Client: Which surface of the target does this minibinder cover?

The target, a DNA-binding OmpR family response regulator from Niveibacterium: MAKRVLILDPDESIVVSLEFLLHRAGYTVLVADAASSLLDQIVNEAPDVVVLADEQRQGADGFELCRAVCAERPAPPVLMLASRARDADAAKARAVGAADFLAKPFPTRDFLERIARLASEVV

The starting binder: SAAYAYLLLRVLKILLEMAASDESGPDNWEEIEELAEEFVEMLPPLWRRFAARRARRAARRRRRRR

The predicted pose of the binder on its target:
Amino acid sequence: MAKRVLILDPDESIVVSLEFLLHRAGYTVLVADAASSLLDQIVNEAPDVVVLADEQRQGADGFELCRAVCAERPAPPVLMLASRARDADAAKARAVGAADFLAKPFPTRDFLERIARLASEVV
Amino acid sequence: SAAYAYLLLRVLKILLEMAASDESGPDNWEEIEELAEEFVEMLPPLWRRFAARRARRAARRRRRRR
């Protein structure tokens, strides 16, 4: 059974890029329509991994979204994507419960290796 | 249309930059070419998913204005 990856990133070009890479690697790819529907989609689609950007549109806070996802039961692992490589942002991602953190831009192999690891750790 | 071309070019740029960042391996133009060919083949279904998401967002905005 193919592992499912749910993406929420306001940069549509990043979303399409990741859709292609993940599909090419054999994943089922789900895309969240909005931050406001993320938790409902997690419940309904039961993704194995959530990819979540730190930057979000209008009033949304990616770190607080991550905290909310991690409070779900079951809670899928969250890979946070950061728009900047800042030590404070990596620490904050860990503090809200992110399973991993990756700053843009990132190598294709690095992204896919992290997804594979997180998908294999489904608890 | 112009939105289609913009998405194609921007996504291709992102994918090539990510692939080039895998430089721990050798220069392999065949693999880069293969990635680009696979992307072009997948672009129509990717575009359809992208367009559907945009349509849903637009419908949600209209509903909120009521």

Consultant: Its two helices cover the target helix bearing S13, V16, S17 and F20. Binder arginines meet target D11, E12, E19 and D33, while binder M18 and D22 reach the target stretch from F106 to R109. Every structure and binding outcome here is computed, not measured.

Client: Taking the best design so far as the template, is binding impaired by V11T?

Consultant: No, predicted binding is preserved. This first-helix position loses target S13 but still rests against V16 and S17, probably because threonine resembles valine in shape. The template stays.

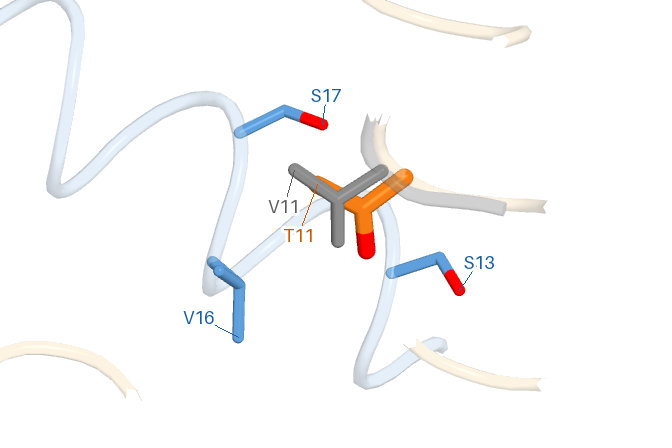
V11T beside target S13, V16 and S17, with the old side chain gray, the new one orange and the target blue. Throughout, dashed lines are the polar contacts of just the one model drawn; the text follows the consensus of the predictions, so the two can differ.

Client: Does the I14H+L15V variant outperform the template?

Consultant: No, it is predicted to underperform. In the first helix, binder H14 hydrogen-bonds to target S13 but loses S17, and the shorter V15 no longer reaches target L21. Thinner hydrophobic packing may be the cost, from either change.

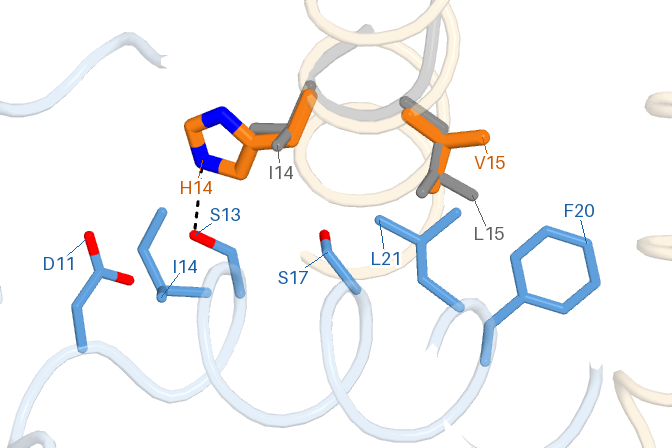
I14H+L15V near target S13, I14, S17, F20 and L21.

Client: Explain what L15D+S24I+F50L does to binding.

Consultant: It greatly impairs predicted binding. Binder position 15 leaves target S17, F20 and L21, the binder shifts, and its R10 loses target D11. Binder L50 keeps the phenylalanine's partners, and loop position 24 has no lasting contact either way. I suspect the charge introduced at a greasy patch, though it is not isolated.

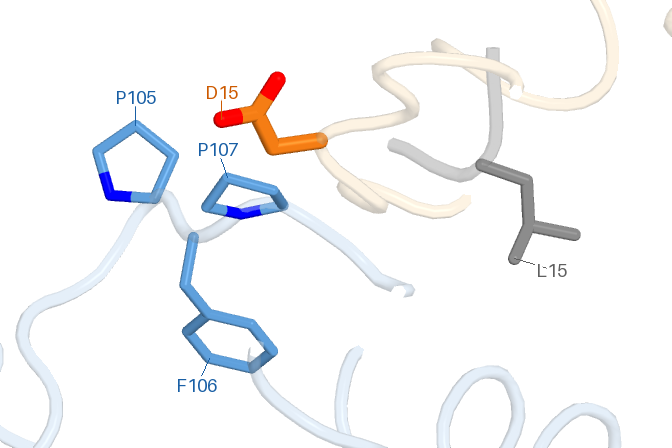
L15D with target P105, F106 and P107, the old binder laid onto the new pose.

Client: What would you anticipate from D22N+E38D?

Consultant: An improvement in predicted binding. In the binder's loop, N22 keeps the hydrogen bonds to the backbone of target T108 and R109 and adds one to T108, plausibly because an amide can donate as well as accept. Binder D38 retains the salt bridge to target R24, and binder E31 now pairs with target R109. The changes share the credit and both enter the template.

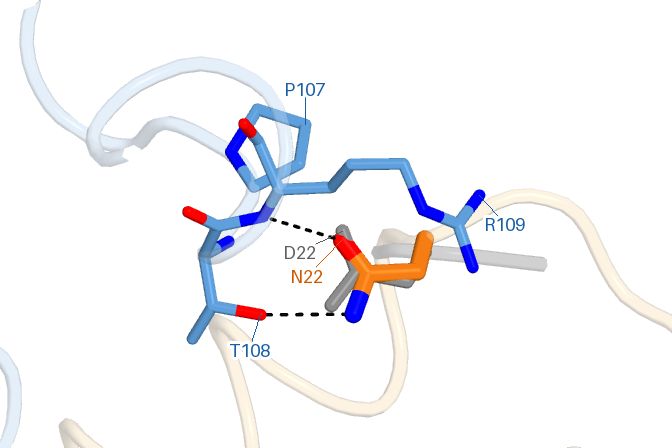
D22N beside target P107, T108 and R109.

Client: Tell me whether V11L+I14F+N22D improves affinity.

Consultant: No, predicted affinity drops sharply. Binder L11 holds only target V16, while F14 trades target S13 and I14 for S17, F20, L21 and T108. Binder L15 loses packing and position 22 disengages. The larger side chains may unseat the first helix.

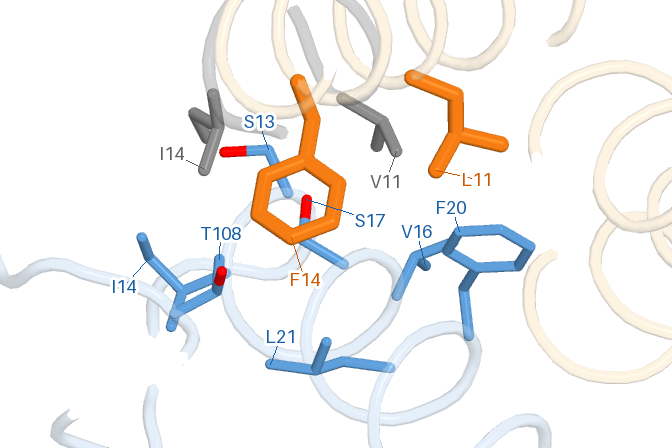
V11L+I14F among target V16, S17, F20, L21 and T108.

Client: Is binding impaired by R10Y+R57F?

Consultant: Yes, modelled binding is impaired. Salt bridges from binder R10 to target D11 and from binder R57 to target E12 give way to aromatic packing on target S13 and D33. Binder I14, M18 and S21 also lose contacts, so charge need not be the explanation.

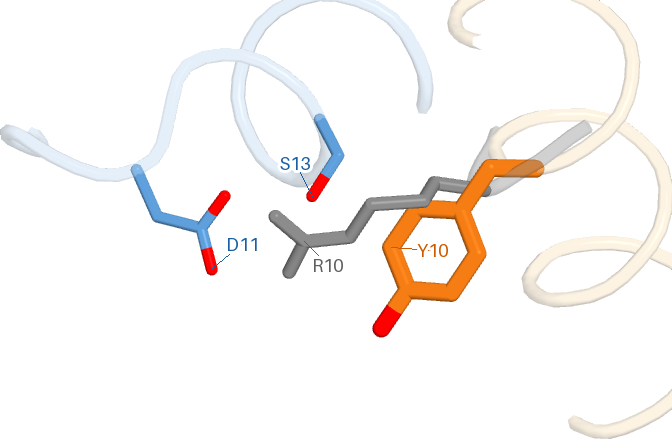
R10Y beside target D11 and S13.

Client: Does V11T outperform the template now that it carries D22N+E38D?

Consultant: No, predicted performance is on par. Threonine again keeps target V16 and S17 and gives up S13, so this spot seems to tolerate a small polar group.

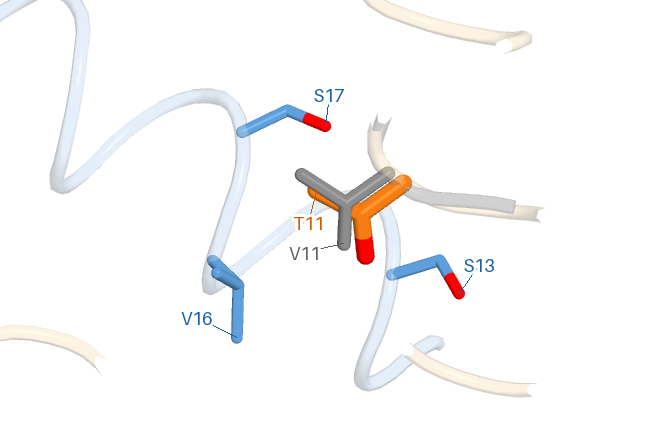
V11T with target S13, V16 and S17.

Client: Explain what R54Q does.

Consultant: It leaves predicted binding essentially unchanged. Either side chain only grazes target E12 from the second helix, so there is probably little to lose.

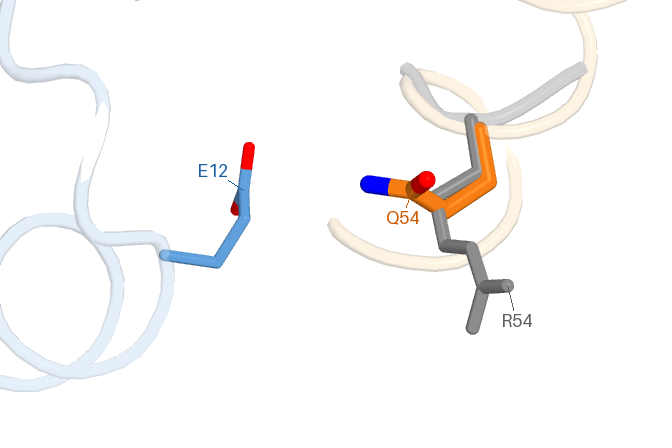
R54Q near target E12.

Client: What outcome would you expect from E23Q+M42E+R53K?

Consultant: A steep predicted decline, with no reliable placement of the binder. In the template, M42 lies against target F20, H23 and R24, binder R53 pairs with target E19 and touches V31, and binder E23 just brushes target R109. A charge beside target F20 or a shorter reach toward E19 could hurt, but there are no trustworthy new contacts to check.

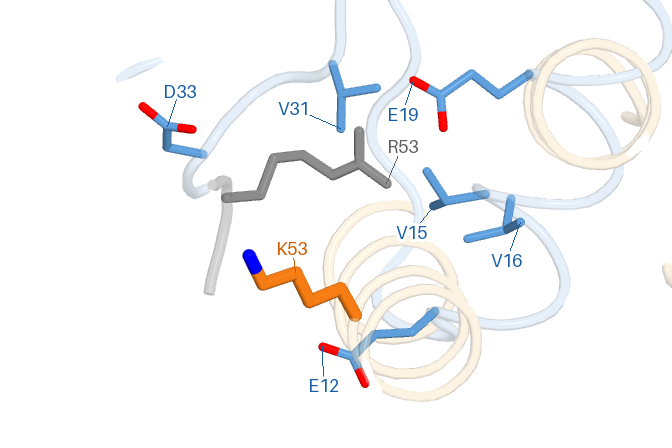
R53K near target E19 and V31, the variant laid onto the template's pose.

Client: Does R10K+R57K improve affinity?

Consultant: No, computed affinity is steady. The salt bridges to target D11 and E12 disappear, although binder K10 still meets target S13. Those bridges therefore look dispensable. Lysines may do better than aromatics here by keeping positive charge near an acidic surface, or by disturbing the packing less.

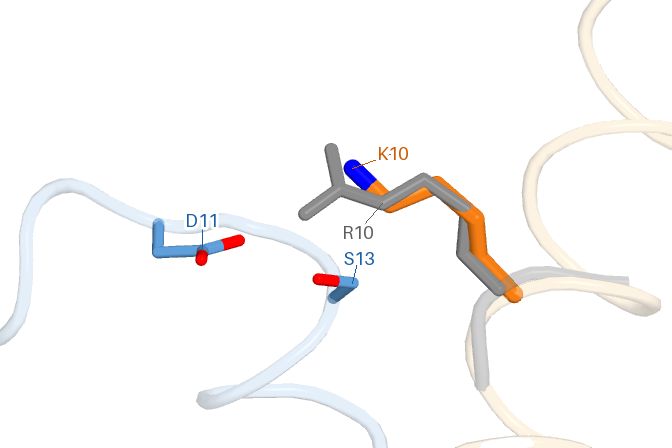
R10K beside target D11 and S13.

Client: Is binding impaired by V11H+S21L+E23Y?

Consultant: Yes, severely, by prediction. Binder H11 loses target S17, and neighboring binder R10 and I14 lose contacts too. Binder L21 spreads from target P107 onto P105 and F106, while Y23 stays peripheral in the binder's loop. An oversized ring at position 11 is a plausible cause.

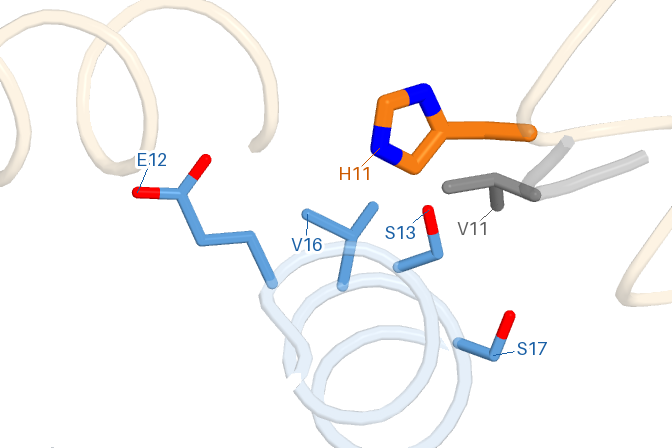
V11H among target E12, S13, V16 and S17.

Client: Is it fair to say V11T+E34R+W47A outperforms the template?

Consultant: No, they are predicted to be on par. Binder T11 behaves as before, and position 47 has no regular partner either way. Binder R34 puts a like charge near target R24, apparently tolerable at this edge.

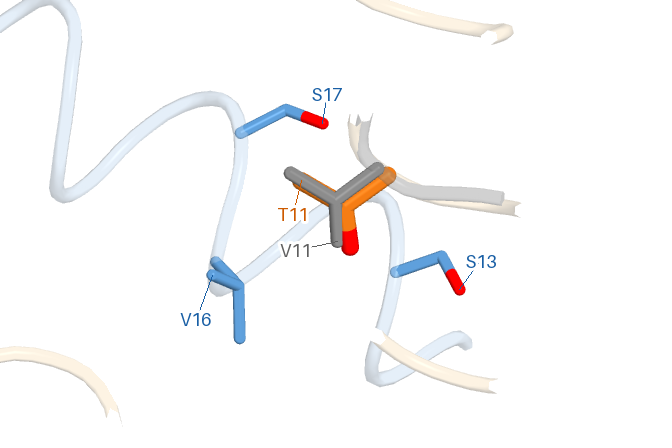
V11T next to target S13, V16 and S17.

Client: Explain what M18E+A19V+R53K does to binding.

Consultant: It badly impairs predicted binding, and no dependable complex emerges. The template's M18 nestles among target L21, F106, P107 and T108, where glutamate probably fits poorly, while its A19 only skims T108. But R53K appears in both variants that lack a clear placement, so it is also suspect.

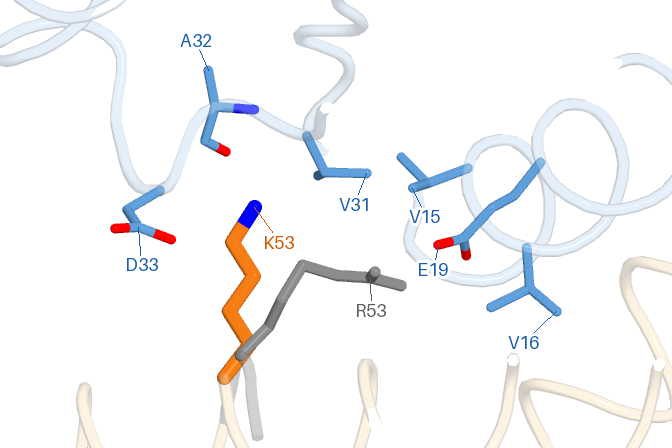
R53K with target E19, V31 and D33, the variant laid onto the template's pose.

Client: What would you anticipate from P45R?

Consultant: An improvement in modelled binding. Proline makes no consistent contact, and arginine only just reaches target H23, so contacts hardly explain it. Removing a proline may steady the second helix. P45R joins the template.

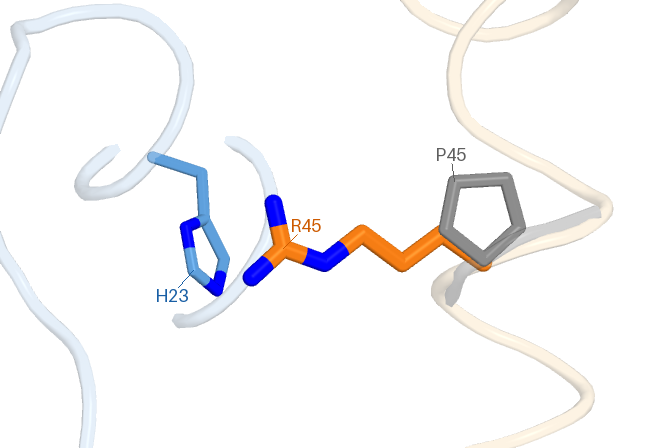
P45R near target H23.

Client: Tell me whether M18N+F39Y+R56N improves affinity.

Consultant: No, expected affinity drops. Binder N18 hydrogen-bonds to the backbone of target F106 but gives up packing on L21 and T108. Binder N56 loses the salt bridge to target D33, while binder Y39 stays on target F20. Either loss could be responsible.

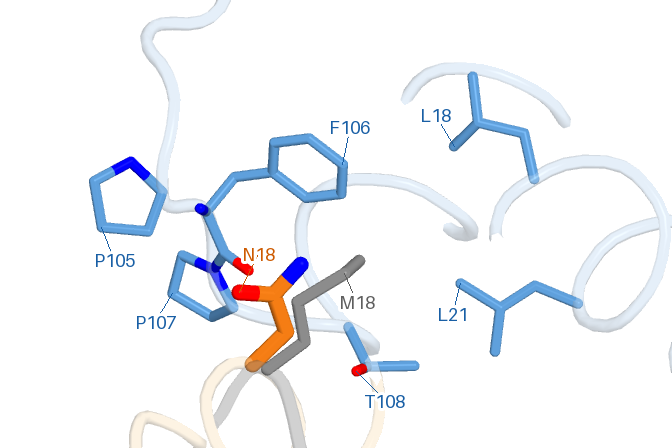
M18N among target L21, F106, P107 and T108.

Client: Is binding impaired by V11T+S21L+L43W?

Consultant: Not at all; predicted binding is enhanced, and this variant becomes the template. Binder T11 trades target S13 for S17, to which its backbone hydrogen-bonds. Binder L21 covers target P105, F106 and P107, where serine meets only P107, and binder W43 comes just within reach of target V16. Since V11T alone is neutral on earlier templates, leucine against those nonpolar rings is an appealing explanation. Still, S21L is never isolated, and it also appears in the much poorer V11H variant.

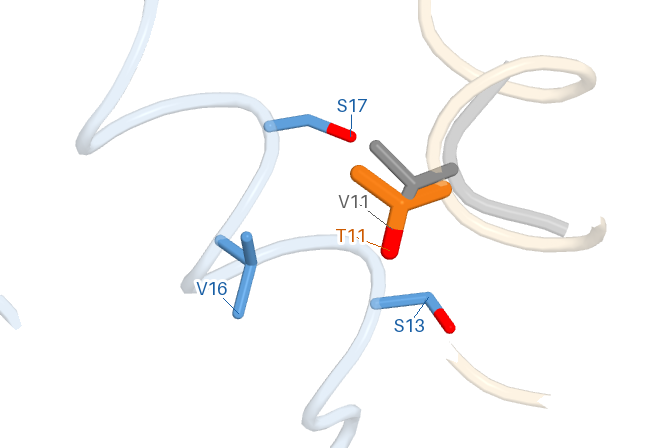
V11T alongside target S13, V16 and S17.

Client: Which design is best overall?

Consultant: The one carrying V11T+S21L+D22N+E38D+L43W+P45R, predicted to bind far better than the start: SAAYAYLLLRTLKILLEMAALNESGPDNWEEIEELAEDFVEMWPRLWRRFAARRARRAARRRRRRR

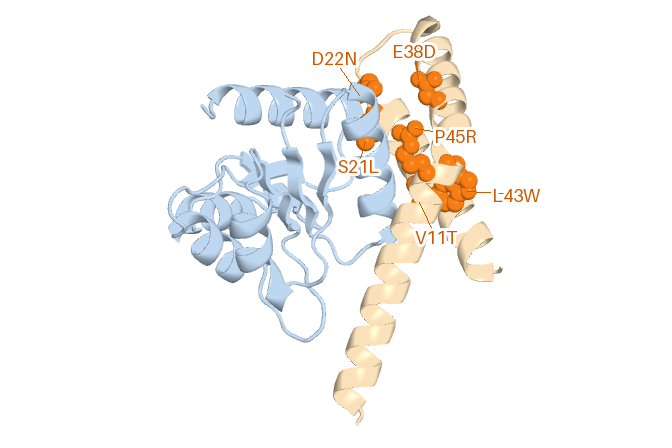
The final complex, with the target pale blue, the binder pale orange and side chains that differ from the start as orange spheres.

Client: What does this target want from a binder?

Consultant: The predictions favor a hydrophobic center. Binder I14 covers target S13 and I14, binder L15, L35, F39, M42 and L46 surround target F20, and a compact valine or threonine at 11 sits on target V16. Binder M18 and L21 cover the loop around target F106, with binder N22 hydrogen-bonding to target T108 and R109.

Around that center, they favor complementary charges: binder R49 and R53 for target E19, binder R56 for target D33, and binder E31 and D38 for target R109 and R24. Lysine or arginine serves at binder 10 and 57, and arginine is preferred to proline at 45.

They disfavor acids at binder 15, 18 and 42, larger residues at 11, rings at 10, 14 and 57, and possibly lysine at 53. Each of those warnings is an inference from combined changes.